A binder for this site on the SH2 domain of Candida albicans transcription elongation factor SPT6 faces a mixed chemical problem. The surface combines nonpolar side chains, which favor being covered, with charged and polar groups, which are costly to strip of water unless they receive a suitable partner.

The target sequence is: PFYRNFNYKQAEEYLAPQNVGDYVIRPSSKGASYLTITWKVGNNLFQHLLVEERSRGRFKEYIVDGKTYEDLDQLAFQHIQVIAKNVTDMVRHPK

The starting design, an antibody Fv, is: VH: EVTLKESGPALVKPTQTLTLTCTFSGFSLSDEEEQVGWIRQPPGKALEWLANIDFGDKKYYNPSLKNRLTISKDTSKNQVVLTMTNMDPVDTATYYCARENNFSFDVWGQGTMVTVSS VL: DIQMTQSPSSLSASVGDRVTITCLASEDNILFVAWYQQKPGKAPKLLIYAAATLQSGVPSRFSGSGSGTDYTLTISSLQPEDFATYYCQQFRNYLYTFGGGTKVEIK

The predicted pose of the binder on its target:
């Protein structure tokens, strides 16, 4: 997957030449039960999403903004793609 | 539960410096996604953004007021402080602090009214 | 400088009416638009962020849309608790700008 052992500055530097919506998954300074997804929102604009990882028996779940996801790819796709689509629609839709 | 509360003087004389403190709970500015901002509202008028500070100590100011504003934080106390110099009666307003999320302000304090008059 | 021109400045409506409020940005490269509700003596409450995404706990009768410079908040069926002032807000390059507000009054 898109995991990198980056701090937030390294993540922003890595994503700066990338496309809107591109992301990395990285360690969180909040502890081992957390991950951070850093993604490119626009030119020189980034967002850092704190993701809580919980074990539920044999399964893992991931929580962002009170919403629960079954895996990190689903989380990234649904959370980031929704926001990135809104931004892209605002810029590209001529009227 | 996320809460924020503004504190500071209710009355300030023209030319004085205003210092406002935002005390919050339910989140920390040691968390990499967090920002706190200040917004004011003159009586009967629209909202005006003043400044933000993020977890990494980056500071953002309304360009029209930048030379009068200083924002700082004390992460251990869950506090953000706004200082505004050279107060004038036109600065009379309710001052709010709020948490920024997704480029908008999702939780607001109750606000504190600051009157600037002789 | 980016300005948000909000219209109308006030409107009168009845319970059950469909209400539409418009914000026009002075430039067409706005990245994010949000909508807030404010009742007298209270702090604003976030309704919509990213132009169309409903904030958690906000009733589904509220919706947002828009592209380019034109953004709209719609209340599909006005309720008694919806009589308030509404503000739009844009974000671009670490600058937050609010519209002038729209007061929604009972007819």
């Amino acid at each position: 997957p898109f995991y990198r052992n980056f701090n937030y500055k390294q993540a922003e530097e890595y994503l700066a030449p990338q496309n809107v919506g591109d992301y990395v998954i990285r360690p969180s300074s909040k502890g081992a039960s957390y991950l951070t997804i850093t993604w490119k929102v626009g030119n020189n604009l980034f967002q850092h999403l704190l993701v809580e990882e919980r074990s539920r028996g044999r399964f893992k779940e991931y929580i962002v903004d009170g919403k629960t996801y079954e895996d990190l790819d689903q989380l990234a796709f649904q959370h980031i793609q929704v926001i990135a689509k809104n931004v892209t629609d605002m810029v590209r839709h001529p009227k | 539960e996320v809460t924020l509360k503004e504190s500071g003087p209710a009355l300030v004389k023209p030319t004085q410096t205003l210092t406002l403190t935002c005390t919050f709970s339910g989140f920390s500015l040691s968390d990499e996604e967090e920002q706190v901002g200040w917004i004011r509202q003159p009586p009967g008028k629209a909202l005006e953004w003043l400044a933000n500070i993020d977890f990494g100590d980056k500071k953002y100011y309304n360009p029209s007021l930048k030379n009068r504003l200083t924002i700082s934080k004390d992460t251990s106390k869950n506090q953000v402080v706004l200082t505004m110099t050279n107060m004038d009666p036109v600065d009379t307003a309710t001052y709010y602090c709020a948490r920024e999320n997704n480029f908008s302000f999702d939780v607001w304090g109750q606000g504190t009214m600051v009157t600037v008059s002789s | 400088d980016i300005q948000m021109t909000q219209s109308p400045s006030s409107l009168s409506a009845s319970v059950g009416d469909r209400v539409t409020i418009t914000c026009l940005a002075s430039e067409d490269n706005i990245l994010f638009v949000a909508w807030y509700q404010q009742k007298p003596g209270k702090a604003p409450k976030l309704l919509i962020y990213a132009a169309a995404t409903l904030q958690s706990g906000v009733p589904s009768r509220f919706s947002g849309s828009g592209s380019g410079t034109d953004y709209t908040l719609t209340i599909s069926s006005l309720q008694p608790e919806d009589f308030a002032t509404y503000y739009c807000q844009q974000f671009r390059n670490y600058l937050y700008t609010f519209g002038g507000g729209t007061k929604v009054e009972i007819k």

All structures and binding effects described here are predicted by computation, and none is measured. Each trial ranks a variant against the baseline, the best design up to that point. Binder residues are marked heavy or light, and all others belong to the target. Numbering runs sequentially along each chain rather than following an antibody scheme.

Trial 1. Would the binder be expected to bind better or worse after light Y94I, in CDR-L3?

Result: Neither, it should be similar, and the baseline stays. The tyrosine rests against target L45, whereas isoleucine finds no lasting partner. Elsewhere, heavy N102 gains a hydrogen bond to target D65, which may offset the loss.

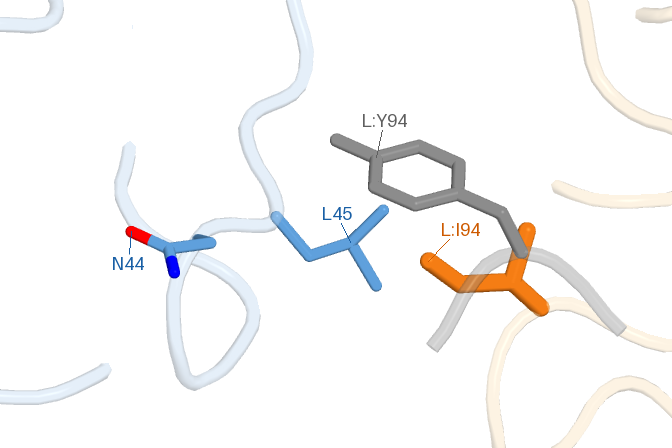
Light Y94I is shown with the old side chain in gray, the new one in orange, and target N44 and L45 in blue. These views use one predicted model apiece and draw its polar contacts as dashes; the description keeps to bonds found in a majority of the models.

Trial 2. Is light L31V, in CDR-L1, predicted to make the binder stickier toward the target?

Result: No, likely unchanged, so leucine stays. Leucine lies against target V87, while valine, in a shifted pose, meets N86, V87 and M90. Heavy N101 and N102 also gain hydrogen bonds to target D65. These added contacts bring no evident benefit.

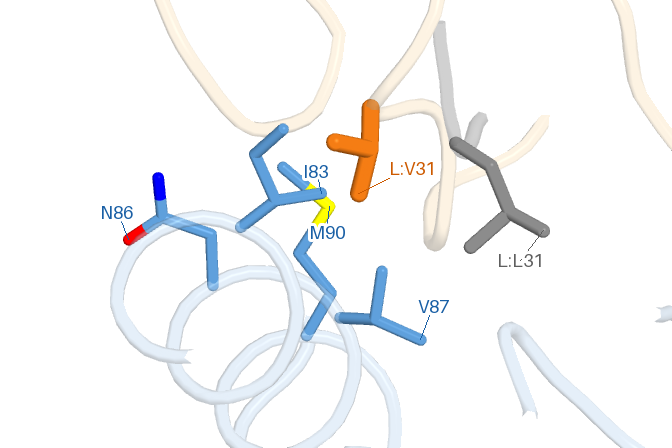
Light L31V is shown near target I83, N86, V87 and M90, with the old binder laid onto the new pose.

Trial 3. What is the expected affinity change for heavy E33D in CDR-H1 combined with light L31F and F32Y in CDR-L1?

Result: A decrease, and none is kept. In the baseline, heavy E33 contacts target L50, light L31 contacts V87, and light F32 sits among V41, I83 and V87. The variant cannot be placed reliably on the target. A hydroxyl in that nonpolar patch could be costly, but no single mutation can be blamed.

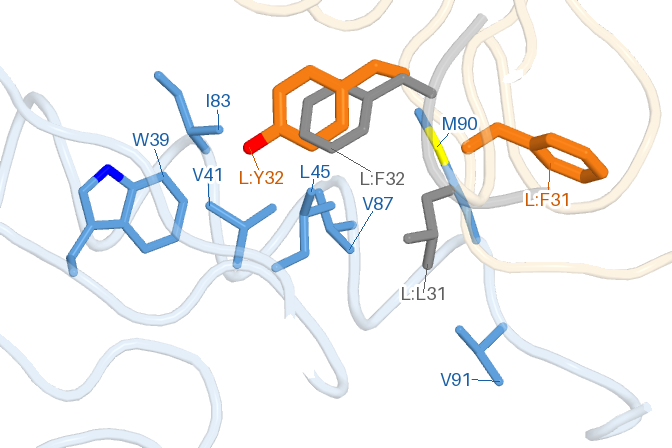
Light F32Y and L31F are shown with target residues including V41, I83, V87 and M90.

Trial 4. Would predicted binding be better or worse after heavy F103Y, in CDR-H3?

Result: Worse, apparently, so phenylalanine stays. Its ring presses against target V41 and L45, while the tyrosine variant has no dependable modelled position. A plausible reason is that these nonpolar strand side chains cannot replace the water that a buried hydroxyl gives up.

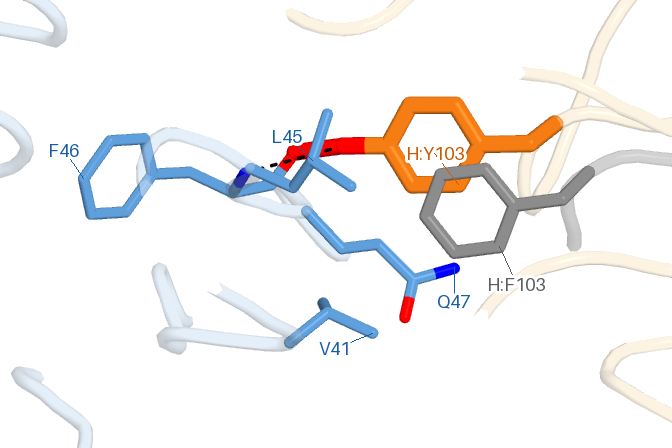
Heavy F103Y is shown with target V41, L45, F46 and Q47.

Trial 5. Is heavy K58R, in CDR-H2, likely to make the modelled binder stickier?

Result: Yes, likely stickier, and the mutation enters the baseline. Lysine has no persistent contact, but arginine lies against target Y8 and forms a salt bridge with E12, both helical residues. Its flat, charged guanidinium group seems suited to serving a ring and a carboxylate together. Heavy N102 also gains a hydrogen bond to target D65.

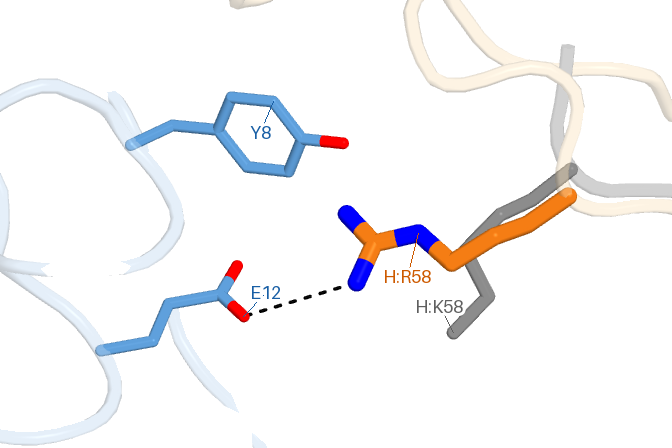
Heavy K58R is shown with target Y8 and E12.

Trial 6. What is the expected affinity change for light D28N, in CDR-L1?

Result: None to speak of, and the baseline stands. Aspartate touches target P94, and the neutral asparagine holds no regular contact. Neither the charge nor this loop contact seems to matter much.

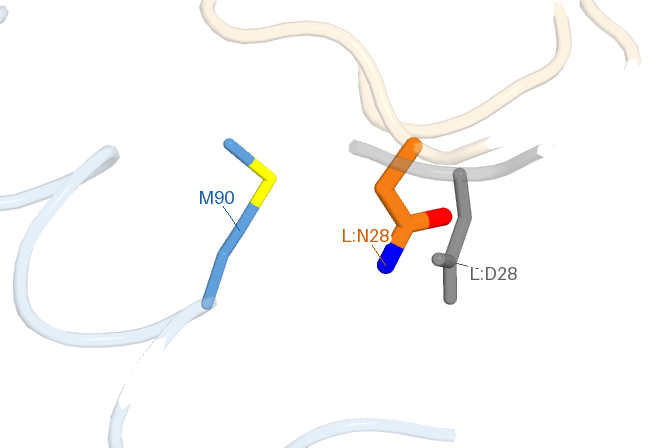
Light D28N is shown near target M90, with the old binder laid onto the new pose.

Trial 7. Would the binder be predicted to bind better or worse after heavy E33W, in CDR-H1?

Result: Neither, it should be similar, so tryptophan is not adopted. Glutamate contacts target H48 and L50, while tryptophan keeps L50 and trades H48 for K30. The large ring apparently offers no net advantage over the acid.

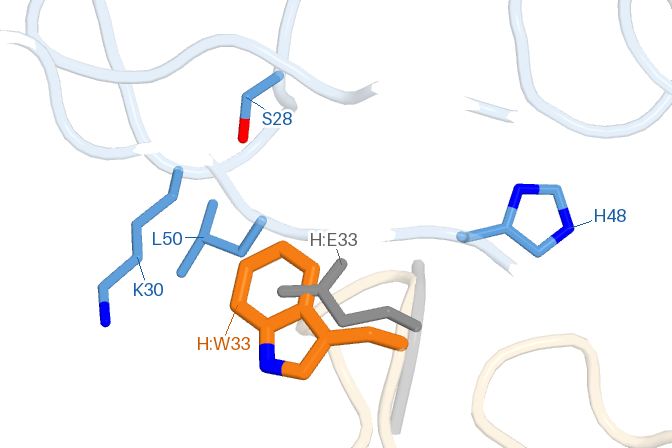
Heavy E33W is shown with target S28, K30, H48 and L50.

Trial 8. Is heavy S30L, in CDR-H1, expected to make the binder stickier?

Result: No, likely unchanged, and serine remains. Both residues only graze target S29, which suggests that the added nonpolar bulk has nothing to cover.

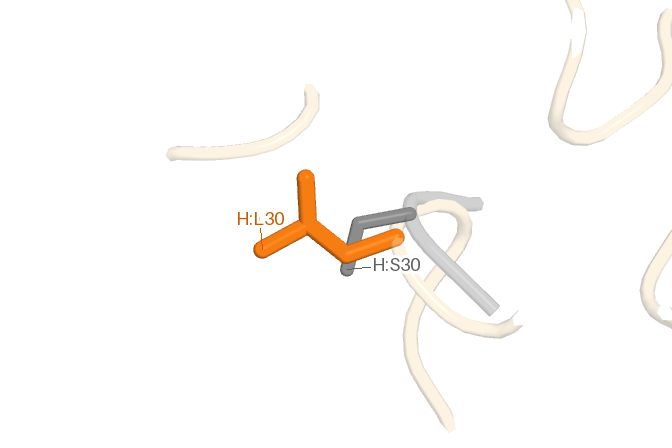
Heavy S30L is shown with no target residue close enough to be drawn.

Trial 9. What is the expected affinity change for light L31I, in CDR-L1?

Result: None to speak of, so the baseline holds. Leucine here only brushes target L45, V87 and M90. Isoleucine makes no sustained contact, although neighboring light I30 now meets target V91. As with valine, the precise aliphatic shape seems unimportant.

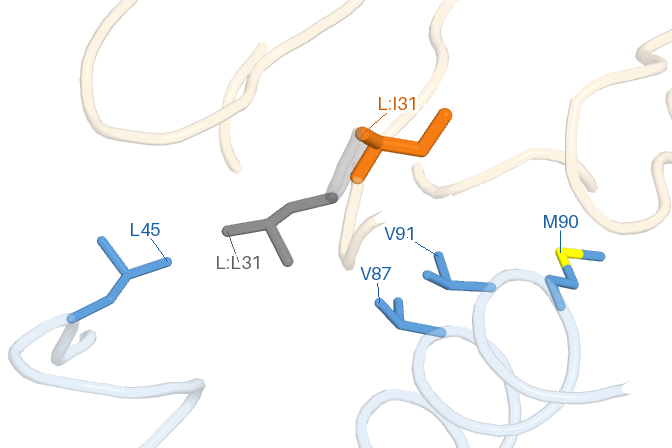
Light L31I is shown with target L45, V87, M90 and V91.

Trial 10. Would modelled binding be better or worse after heavy E32D in CDR-H1, heavy N101R in CDR-H3 and light D28G in CDR-L1?

Result: Far better, and all three join the baseline. Heavy D32 preserves the glutamate's salt bridge to target R26 and leans on H48 instead of S29. Heavy R101, like the asparagine, only skims target D65, and light G28 gives up the P94 contact. Heavy E33 loses target H48, and heavy N102 loses its hydrogen bond to D65.

The shorter acid may fit better beside target R26, and arginine may benefit from the negative charge of D65. Still, the contacts do not explain so large a gain, and the credit belongs to the set.

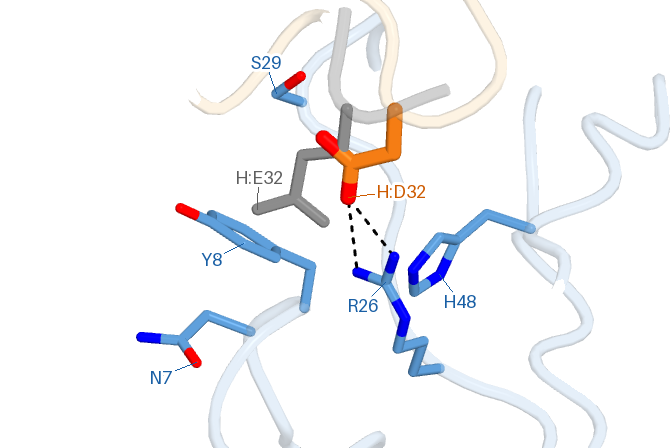
Heavy E32D is shown with target Y8, R26, S29 and H48.

Trial 11. Is heavy R58M, in CDR-H2, predicted to make the binder stickier?

Result: No, likely far less sticky, so arginine stays. Methionine loses both the packing against target Y8 and the salt bridge to E12. Target H48 also switches from heavy D32 to heavy E33. A long, flexible side chain without the charge appears insufficient here.

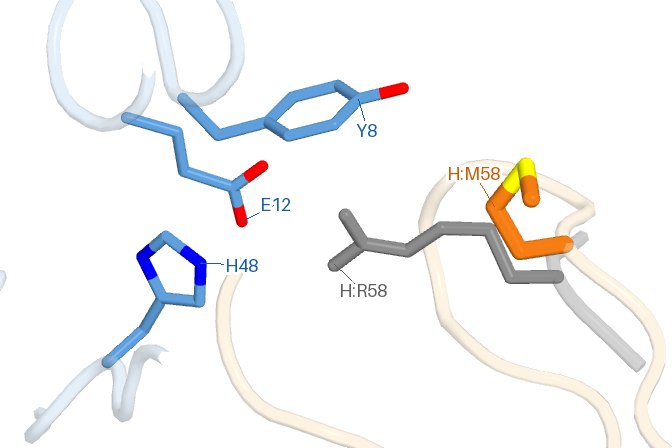
Heavy R58M is shown with target Y8, E12 and H48.

Trial 12. What is the expected affinity change for heavy R58K, which restores the starting residue?

Result: A decrease, and arginine again stays. Lysine makes only glancing contact with target E12 and leaves Y8, while light Y94 loses a hydrogen bond to the backbone of target N44. The penalty is smaller than with methionine, suggesting that positive charge helps and arginine's shape adds more.

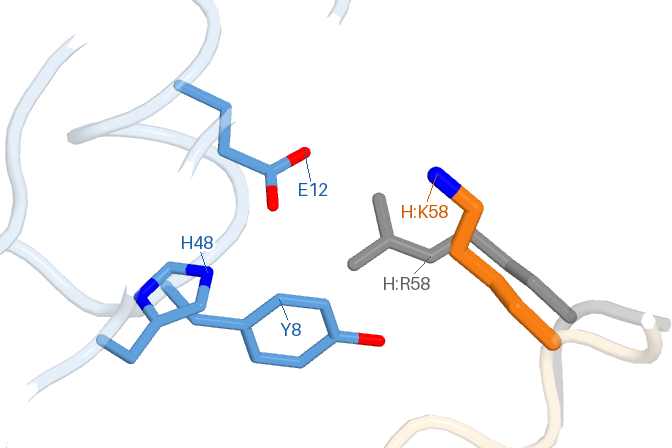
Heavy R58K is shown with target Y8, E12 and H48.

Trial 13. Would predicted binding be better or worse after heavy R58K, heavy F103W and light L31N together?

Result: Worse, apparently, and the baseline is retained. Heavy K58 keeps the salt bridge to target E12 but loses Y8. Heavy W103 keeps target V41 and exchanges L45 for Q47 and I83. Light N31 brushes target L45 and M90, where leucine brushes N86, and heavy D32 loses H48. Since lysine alone is already unfavorable, the effects of the other two mutations remain unresolved.

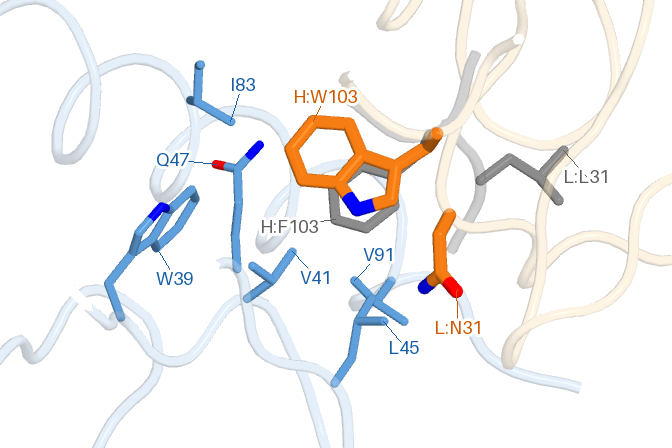
Heavy F103W and light L31N are shown with target residues including V41, L45, Q47 and I83.

Trial 14. Is heavy G56W, in CDR-H2, expected to make the binder stickier?

Result: No, likely far less sticky, so glycine remains. Glycine scarcely reaches target Y8. Tryptophan settles against it, but heavy F55 loses Y8 and H48, and heavy R58 loses Y8 too. New contacts from heavy D32 to target T36 and from heavy E33 to L49 do not compensate. The bulky ring probably displaces its neighbors from a surface they already cover well.

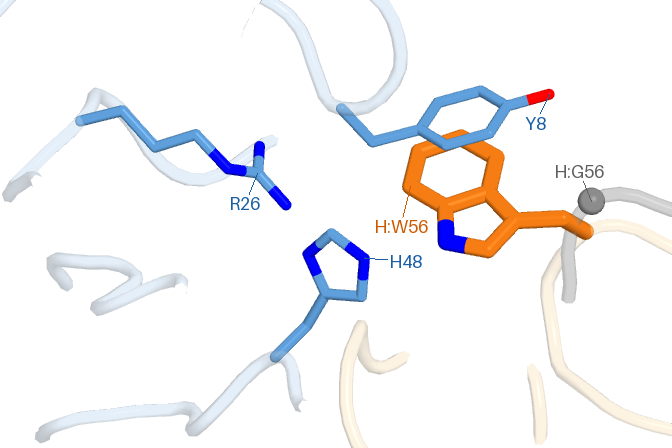
Heavy G56W is shown with target Y8, R26 and H48.

Trial 15. What is the expected affinity change for heavy D32Q, in CDR-H1?

Result: A decrease, so aspartate is kept. It pairs with target R26 and rests on H48, whereas glutamine only grazes S29, K30 and L50. Heavy D31 also loses its salt bridge to target K30, though heavy E33 regains H48. A neutral amide seems a poor substitute for an acid beside these basic residues.

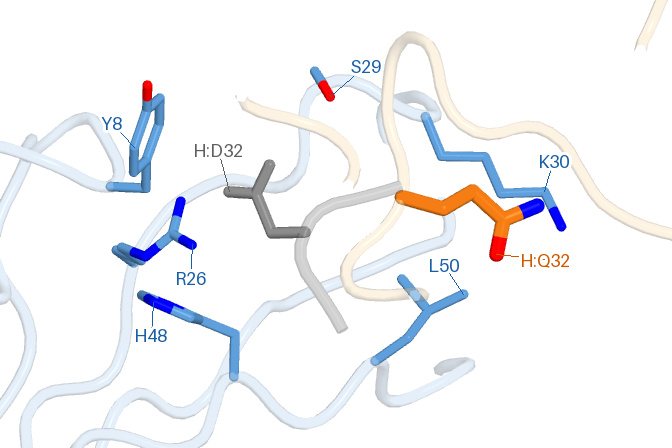
Heavy D32Q is shown with target R26, S29, K30, H48 and L50.

Trial 16. Would the binder be expected to bind better or worse after heavy E33G, in CDR-H1?

Result: Better, and glycine enters the baseline. Glutamate lies against target L50 and hydrogen bonds to its backbone, while glycine merely skims H48. Meanwhile heavy D32 leaves target H48 to pack against T36 and hydrogen bond with it. Glycine may free the loop to seat that aspartate differently. Simple relief of crowding is less convincing, because tryptophan is tolerated here in an earlier baseline.

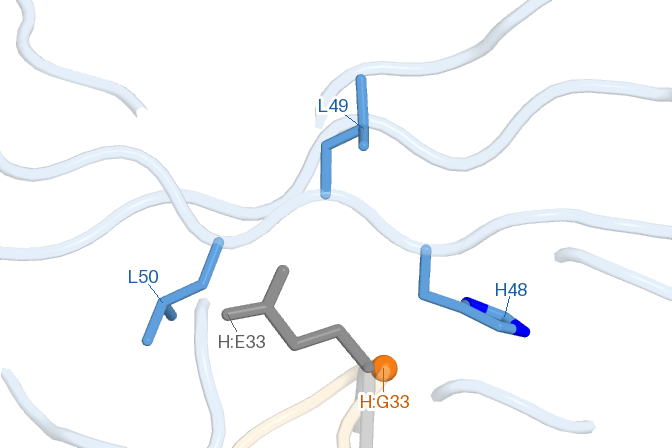
Heavy E33G is shown with target H48, L49 and L50.

The best design overall carries heavy E32D, E33G, K58R and N101R with light D28G. It ranks far above the start in the predictions, and its interface is modelled with confidence.

Its sequence is: VH: EVTLKESGPALVKPTQTLTLTCTFSGFSLSDDGEQVGWIRQPPGKALEWLANIDFGDRKYYNPSLKNRLTISKDTSKNQVVLTMTNMDPVDTATYYCARERNFSFDVWGQGTMVTVSS VL: DIQMTQSPSSLSASVGDRVTITCLASEGNILFVAWYQQKPGKAPKLLIYAAATLQSGVPSRFSGSGSGTDYTLTISSLQPEDFATYYCQQFRNYLYTFGGGTKVEIK

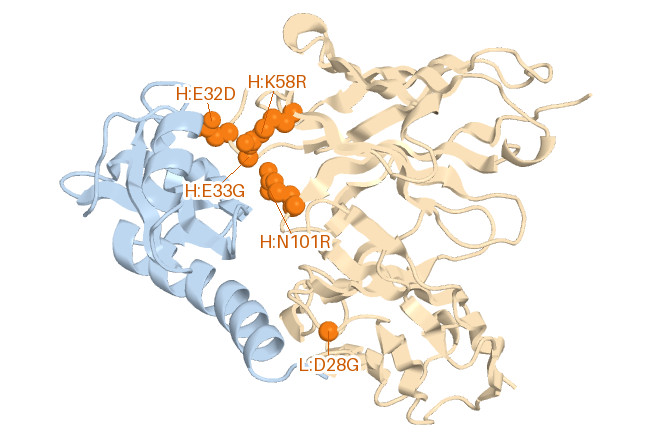
The final complex is shown with the target in pale blue, the binder in pale orange, and side chains that differ from the start as orange spheres.

On the polar part of this target, the predictions favor matched charges: arginine at heavy 58 for target Y8 and E12, aspartate at heavy 32 for R26 and T36, and glycine beside it at heavy 33. The final model also pairs heavy D31 with target K30 and heavy R101 with D65, and hydrogen bonds heavy N102 to Q47, although none of these positions is tested alone.

On the nonpolar part, the favored design uses aromatic rings: heavy F103 on target V41 and L45, light F32 on V41, I83 and V87, light F91 and Y94 on L45, and heavy F55 on Y8 and H48. Heavy 30 and light 28, 31 and 94 tolerate the single mutations tried. The predictions argue against adding a hydroxyl at heavy 103, putting a bulky ring at heavy 56, neutralizing heavy 32, or replacing the arginine at heavy 58, even with lysine.